The target was a bacterial aminoglycoside N(6')-acetyltransferase type 1: MDSSPLVRPVETTDSASWLSMRCELWPDGTCQEHQSEIAEFLSGKVARPAAVLIAVAPDGEALGFAELSIRPYAEECYSGNVAFLEGWYVVPSARRQGVGVALVKAAEHWARGRGCTEFASDTQLTNSASTSAHLAAGFTEVAQVRCFRKPL

The starting design was a 67-residue minibinder: SPRTDPGFTDEEVNRAKAMIRERLPGAPENIVAAAMNRAMRVKRQNGYVTLEAFEEAVRETREEYGV

Predicted complex (target, then binder):
């Protein structure tokens, strides 16, 4: 029996699941902000992100998602258009079951279809679970970035 | 990727690449990217890149690639 998740582009009927997962991934954003951004993407009003993939179980349960963009630059990349993993989330109950890797493989397929030769991502330096997941998915760490701010 | 992470916008990146192309006319994209990476290594080390450091990054790239 093949229990692998299905990964596909997000659809309007996914909006409640996508919202719930998005709020978990990015808790600093309000749910109203997330909801507005989801609605704009699904309506076609904006092309940001460039693509959204959702992983679903055979019964249709949402297991995770990935948000993808094409950036003109990413650290230690050498092409002019870099596919970028902007968001990558797996629900707690589905972790360590290959869902995250399935999302990355589908994202790679999407990126190749767009003519990209590099796929990049980032994570907070203190997020060791995310760092481990990126390495397991085949990414290589190429940089650590320090950011400074001085209010004026 | 954190949503509140302060990164460069695509517009800022495109502006920096335009500055590089002005200094390295006709350079292929991998050489433009190499110059960009040199400038960004300075930013990773210091938190910012001055115009002088940017110009030096471009000069070093020109010398390395013979452009």
């Amino acid at each position: 029996m093949d229990s692998s998740p299905l990964v596909r582009p997000v659809e309007t009927t996914d909006s409640a699941s996508w919202l719930s997962m998005r709020c978990e991934l990015w808790p600093d954003g309000t749910c109203q902000e997330h909801q507005s951004e989801i609605a704009e993407f699904l309506s076609g009003k904006v092309a940001r992100p460039a693509a959204v993939l959702i992983a679903v179980a055979p019964d249709g349960e949402a297991l995770g998602f990935a948000e993808l963009s094409i950036r003109p630059y990413a650290e230690e990349c050498y092409s002019g258009n870099v596919a970028f993993l902007e968001g990558w989330y797996v629900v707690p109950s589905a972790r360590r079951q290959g869902v995250g890797v399935a999302l990355v493989k589908a994202a790679e397929h999407w990126a190749r279809g767009r003519g990209c030769t590099e796929f990049a991502s980032d994570t907070q330096l203190t997020n060791s679970a995310s760092t481990s997941a990126h390495l397991a998915a085949g990414f290589t760490e190429v940089a650590q970035v320090r950011c400074f701010r001085k209010p004026l | 990727s954190p949503r509140t992470d302060p990164g460069f916008t695509d517009e800022e990146v495109n502006r920096a690449k335009a500055m590089i192309r002005e200094r390295l006319p006709g350079a292929p994209e991998n050489i433009v990217a190499a110059a960009m990476n040199r400038a960004m290594r300075v930013k990773r080390q210091n938190g910012y890149v001055t115009l002088e450091a940017f110009e030096e990054a471009v000069r070093e790239t020109r010398e390395e690639y013979g452009v």

The binder's first two helices lay against the target loop running from Pro72 to Gly80, which offered aromatic rings, an acidic patch and exposed backbone. Its N-terminal loop reached a largely acidic area around target Trp26, Glu37, Glu86 and Asp122. All structures and binding effects here came from computer prediction, not laboratory experiments.

## Mutant 1: M36F and N37V

Judged against the starting design, M36F with N37V greatly diminished predicted binding. In the binder's second helix, Met36 had packed on target Tyr73, while Asn37 hydrogen-bonded to target Tyr73, Tyr78 and the backbone of Glu76 and Cys77. The mutant could not be placed reliably. Valine's side chain cannot make those bonds, a likely cost, though the bulkier Phe36 may have contributed.

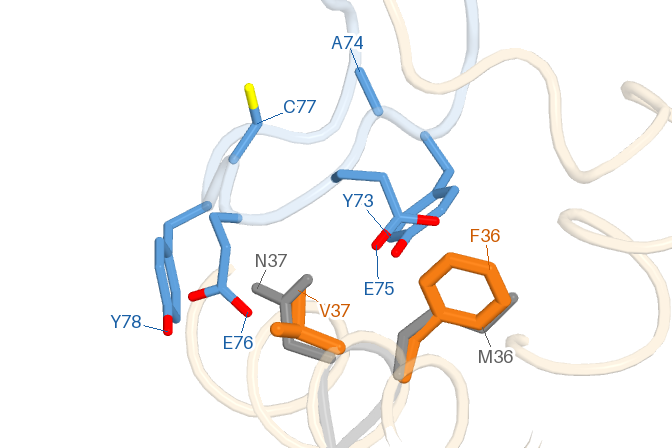
M36F and N37V overlaid on the earlier pose near target Tyr73 to Tyr78, with old side chains gray, new ones orange and target residues blue. The close-ups each come from a single predicted structure, whose polar contacts are dashed; the text goes by what most predictions agree on, which may be fewer bonds.

## Mutant 2: D10Y and A33V

For this binder, D10Y with A33V was predicted to hinder binding severely. Asp10, in the first helix, had rested on target Pro72, and Ala33, in the second, on target Tyr78. Both edits added bulk, but with no trustworthy pose, I could not tell whether either caused crowding.

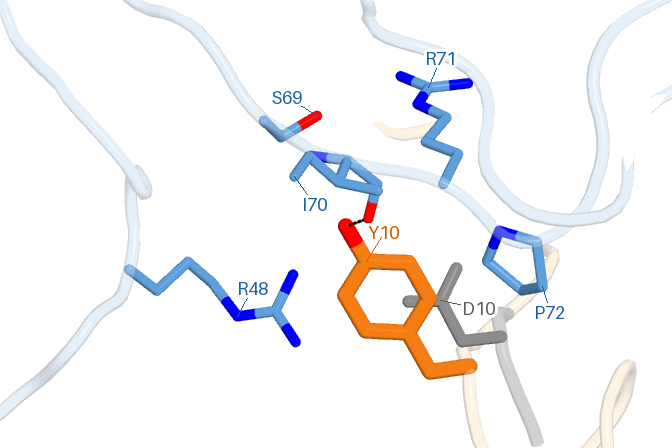
D10Y near target Arg48, Arg71 and Pro72.

## Mutant 3: P2N and R3G

With P2N and R3G, the binder's modelled hold on the target was much weaker. In the N-terminal loop, Pro2 had touched target Gln124, while Arg3 lay on target Trp26, hydrogen-bonded to His34 and formed a salt bridge with Glu37. No dependable pose emerged. The pair removed a positive charge and probably loosened the loop, and either could have mattered.

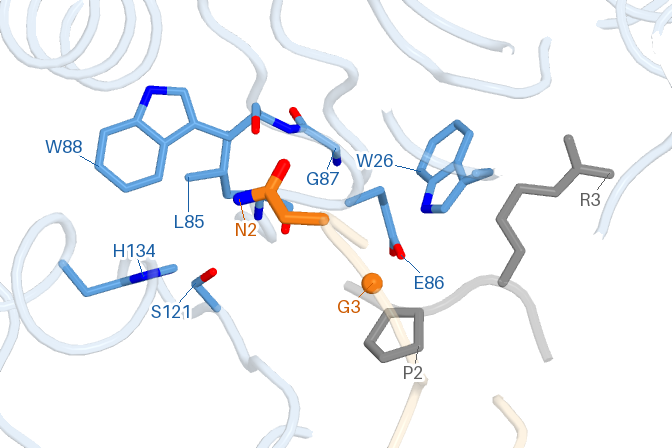
P2N and R3G overlaid on the earlier pose near target Trp26, Glu86 and Trp88.

## Mutant 4: N14L

The model's verdict on N14L was improved binding. Both side chains packed on target Pro72 from the first helix, but leucine plausibly suited that nonpolar ring better, and it also favors helices. Elsewhere, binder Asp10 gained a salt bridge to target Arg48, Asn37 packed on target Tyr73, and Met40 reached target Glu75. This became the best design so far, although its Arg3 no longer held a steady contact.

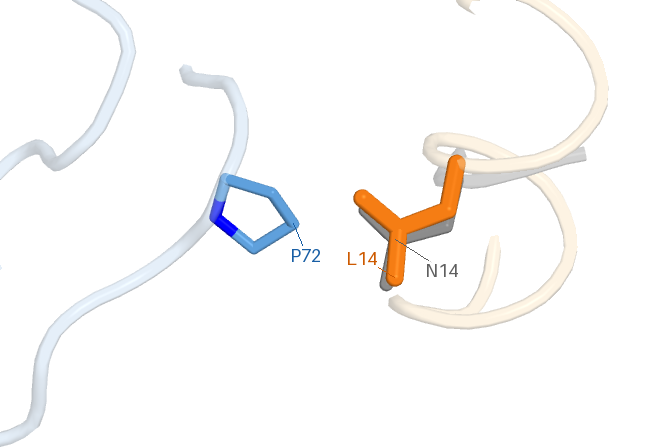
N14L beside target Pro72.

## Mutant 5: R3Q and E29I

Compared with the best design so far, R3Q with E29I sharply reduced predicted binding. Binder Arg3 had no stable partner to lose, and Glu29, in the second helix, had simply packed on target Gly80. Both charges were removed and the pose became uncertain, but the old contacts did not explain so large a drop.

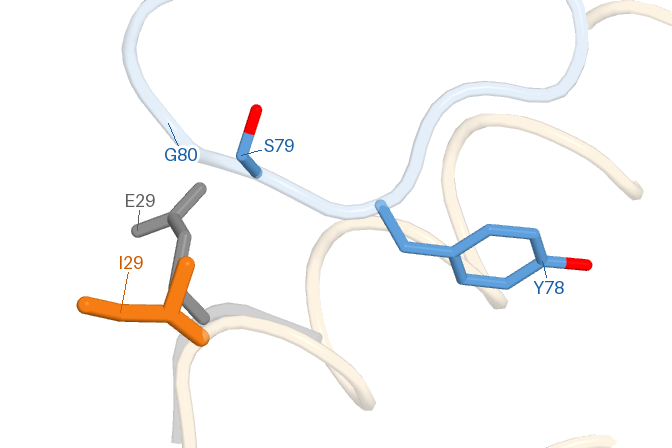
E29I overlaid on the earlier pose near target Tyr78, Ser79 and Gly80.

## Mutant 6: A34D and N37I

Together, A34D and N37I badly hindered modelled binding. Binder Ala34 had packed on target Tyr78, so aspartate would have put a charge against an aromatic ring. Isoleucine, like valine earlier, could not replace Asn37's hydrogen bonds to the target's tyrosines and backbone. Either might explain why the model found no convincing pose.

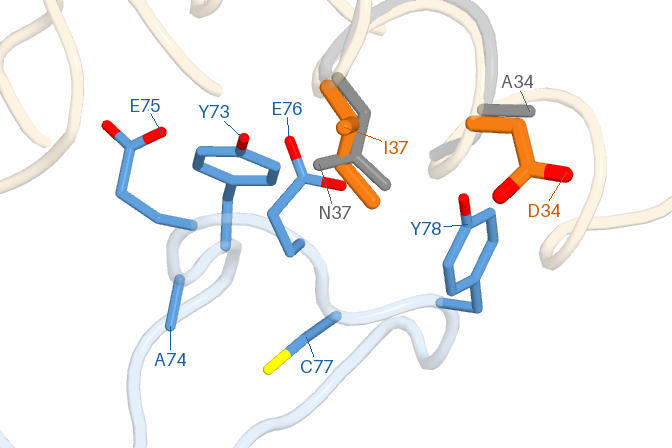
A34D and N37I overlaid on the earlier pose near target Tyr73 to Tyr78.

## Mutant 7: R3M and R41K

In the R3M and R41K mutant, the predicted hold was weaker. Neither arginine nor methionine made lasting contact at binder position 3. In the second helix, Arg41 had formed a salt bridge with target Glu76, which Lys41 did not keep. The pose shifted: binder Lys17 gained a hydrogen bond to the target's Gly80 backbone, but Arg44 lost its bridge to target Glu76, and the packing gained by Asn37 and Met40 disappeared. Arginine's longer reach may have mattered at 41, though that edit was not tried alone.

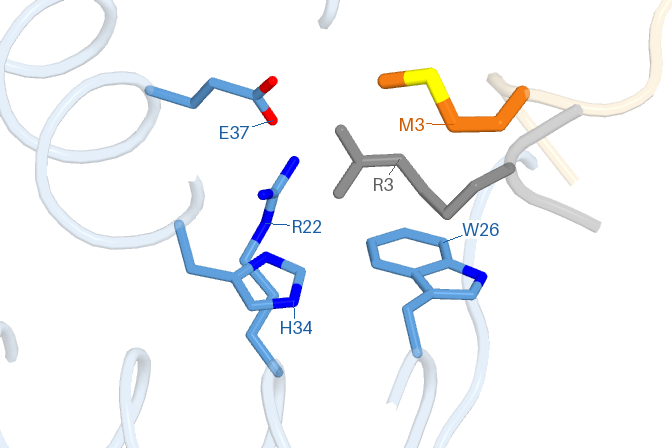
R3M with target Arg22, Trp26, His34 and Glu37.

## Mutant 8: P6V and Y65R

For P6V with Y65R, the model reported heavily impaired binding. Val6 packed on target Cys147 as Pro6 had, and position 65, in the third helix, only grazed target Tyr78 either way. The losses lay elsewhere: binder Asp10's bridge to target Arg48, Asn37's packing on target Tyr73, and Met40's on target Glu75. The edits may have acted indirectly, through the binder's shape.

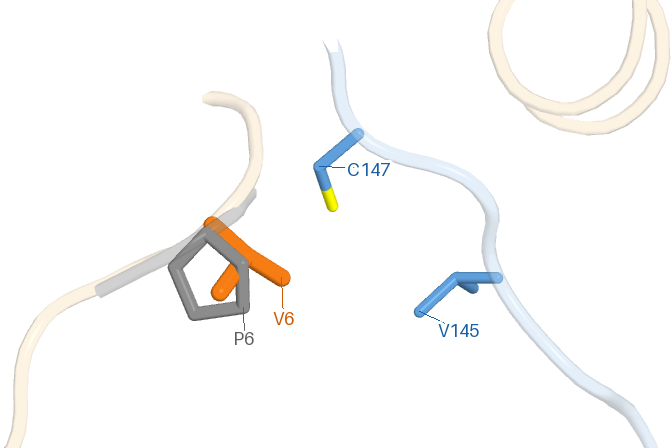
P6V beside target Val145 and Cys147.

## Mutant 9: D10K

Against the best design so far, D10K diminished predicted binding. Binder Lys10 still packed on target Pro72, but the salt bridge to target Arg48 was gone. Reversing the charge near that arginine probably turned an attraction into a repulsion.

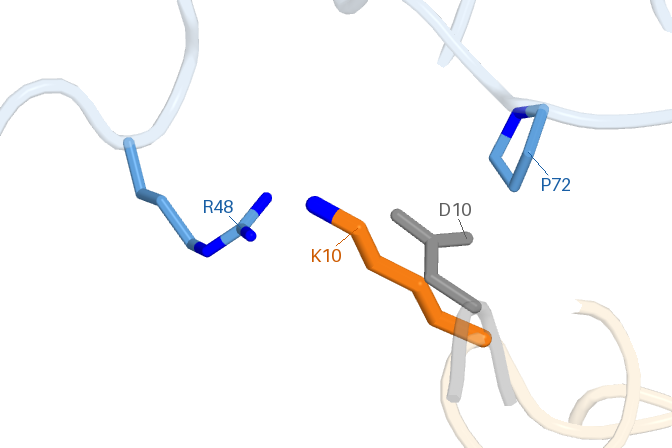
D10K with target Arg48 and Pro72.

## Mutant 10: R3N and E29S

R3N with E29S was predicted to hinder binding greatly, and gave no reliable pose. Smaller, neutral residues replaced the binder's unpartnered Arg3 and the Glu29 that had rested on target Gly80. As in mutant 5, both charges went together, so polar replacements did not rescue the pair, and the cause stayed unclear.

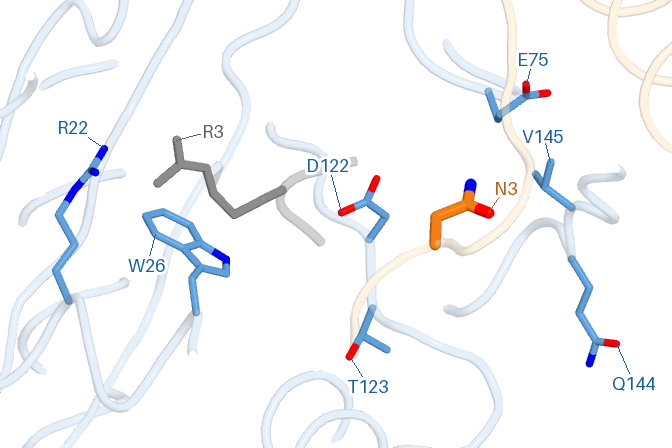
R3N overlaid on the earlier pose near target Trp26, Glu75 and Asp122.

## Mutant 11: R3K

With R3K alone, the computed hold was weaker. Lys3 merely brushed target Asp122, while binder Asp10 lost its bridge to target Arg48 and Met40 came off target Glu75. Positive charge alone was apparently not enough here, though the local contacts did not show why arginine did better.

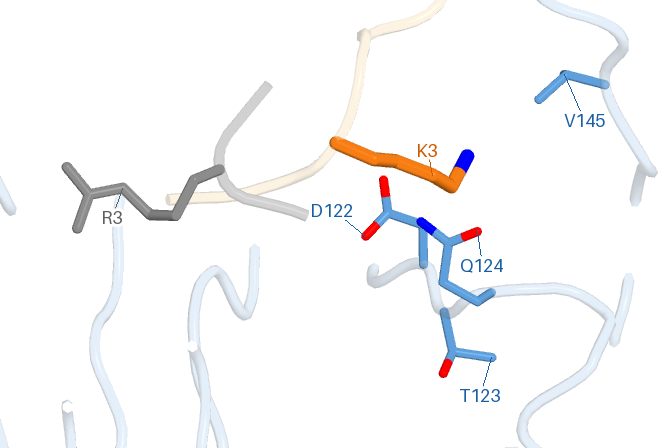
R3K near target Asp122, Thr123 and Gln124, with the old binder overlaid on the new pose.

## Mutant 12: P2E and A34G

The prediction for P2E with A34G was severely impaired binding, with no settled pose. Binder Pro2 had lightly touched target Trp26 and Asp122, so glutamate brought a negative charge to an acidic area. Gly34 gave up the methyl group that had packed on target Tyr78, and may also have weakened the helix. The two effects could not be separated.

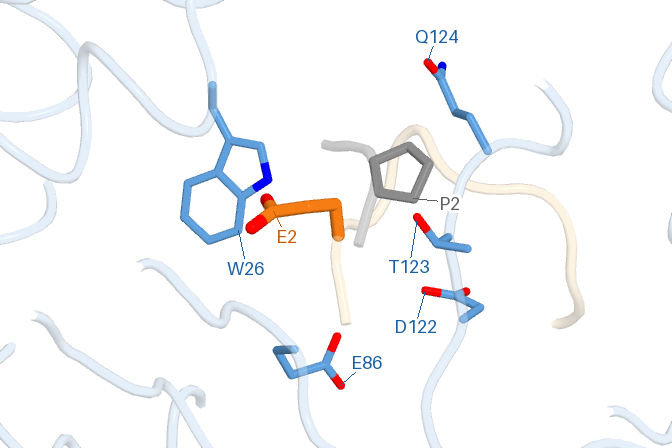
P2E overlaid on the earlier pose near target Trp26, Glu86 and Asp122.

## Mutant 13: P2R and A33L

Relative to the best design so far, P2R with A33L improved predicted binding. Where binder Pro2 had made only glancing contact, Arg2 packed on target Trp26 and formed a salt bridge with target Glu37, despite the like charge of target Arg22 nearby. It thus filled the spot Arg3 had occupied at the start. Leu33 kept alanine's contact with target Tyr78 and extended to Ser79. Both edits plausibly contributed, and both were carried forward with N14L.

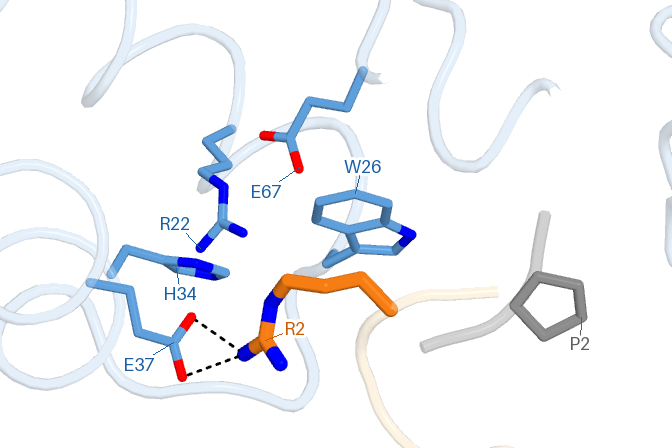
P2R near target Arg22, Trp26, His34 and Glu37, with the old binder overlaid on the new pose.

## Mutant 14: D5N and E29D

For this binder, D5N with E29D helped modelled binding. Asp5, in the N-terminal loop, had by then formed a salt bridge with target Arg71, whereas Asn5 only skimmed target Asp122, Val145 and Cys147. Asp29 stayed on target Gly80, and binder Lys17 gained a hydrogen bond to that glycine's backbone. The new bond, or less negative charge near target Asp122, may have outweighed the lost bridge. This pair joined the best design so far.

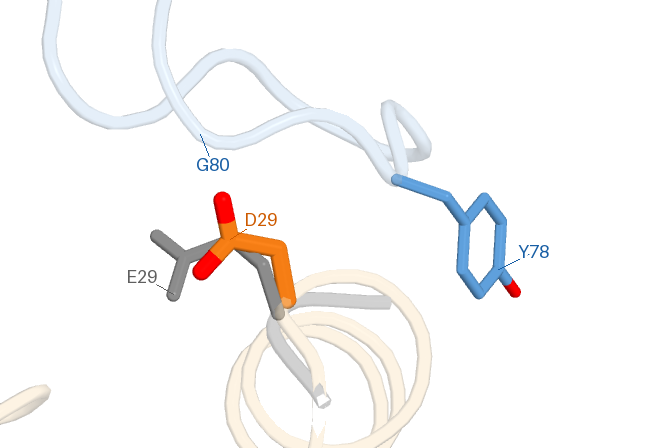
E29D beside target Tyr78 and Gly80.

## Mutant 15: R3E and L33G

In the R3E and L33G mutant, the predicted hold was far weaker. Binder Arg3 had settled against target Arg71 and formed a salt bridge with target Glu86, while Glu3 found no steady partner. Leu33 had covered target Tyr73, Tyr78 and Ser79, but Gly33 scarcely reached Cys77 and Tyr78. Binder Asn37 also stopped packing on target Tyr73. Both the charge reversal and the lost hydrophobic cover probably hurt.

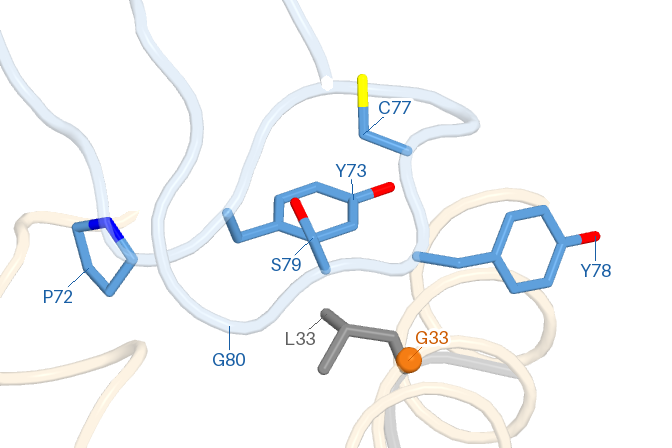
L33G with target Tyr73, Cys77, Tyr78 and Ser79.

## Mutant 16: D10E

For D10E, the model indicated impaired binding. Binder Asp10 was by then only packing on target Pro72. Glu10 kept that contact and restored the bridge to target Arg48, while binder Arg44 lost its packing on target Glu76. That trade did not fully explain the result, but a new salt bridge was evidently no guarantee of a better prediction.

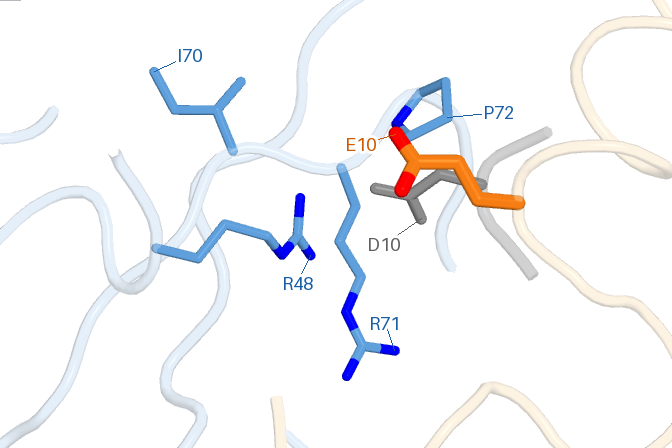
D10E with target Arg48, Arg71 and Pro72.

## What the predictions favored

The best design overall was mutant 14, carrying P2R, D5N, N14L, E29D and A33L. It had a confidently modelled interface and far better predicted binding than the start.

Its sequence was: SRRTNPGFTDEEVLRAKAMIRERLPGAPDNIVLAAMNRAMRVKRQNGYVTLEAFEEAVRETREEYGV

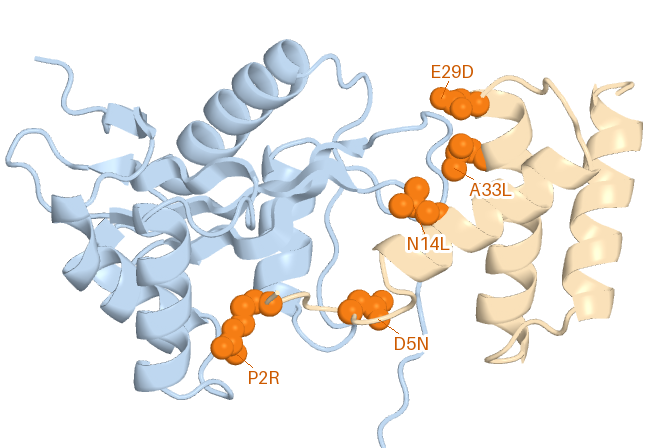
The final complex, with the target pale blue, the binder pale orange and side chains that differ from the start as orange spheres.

The predictions favored nonpolar cover for the rings of the target's loop: binder Val13 and Leu14 on Pro72, Leu33, Met36 and Met40 on Tyr73, and Leu33 and a small Ala34 on Tyr78. Hydrogen bonds complemented that packing, with binder Asn37 reaching target Tyr73 and the Glu76 and Cys77 backbone, and binder Lys17 reaching the Pro72 and Gly80 backbone.

Arginines suited the acidic patches: binder Arg41 at target Glu76, Arg44 at Glu75 and Glu76, Arg2 at Glu33 and Glu37 beside Trp26, and Arg3 at Glu86. Aspartate did best among the residues tried at binder position 10, and the best design had one at 29 too.

Single edits argued against lysine at 3 and against lysine or glutamate at 10. Less certainly, because they came in pairs, the predictions disfavored hydrophobic residues at 37, glycine at 33 or 34, aspartate at 34, lysine at 41, uncharged residues at 3 or 29, and glutamate at 2 or 3.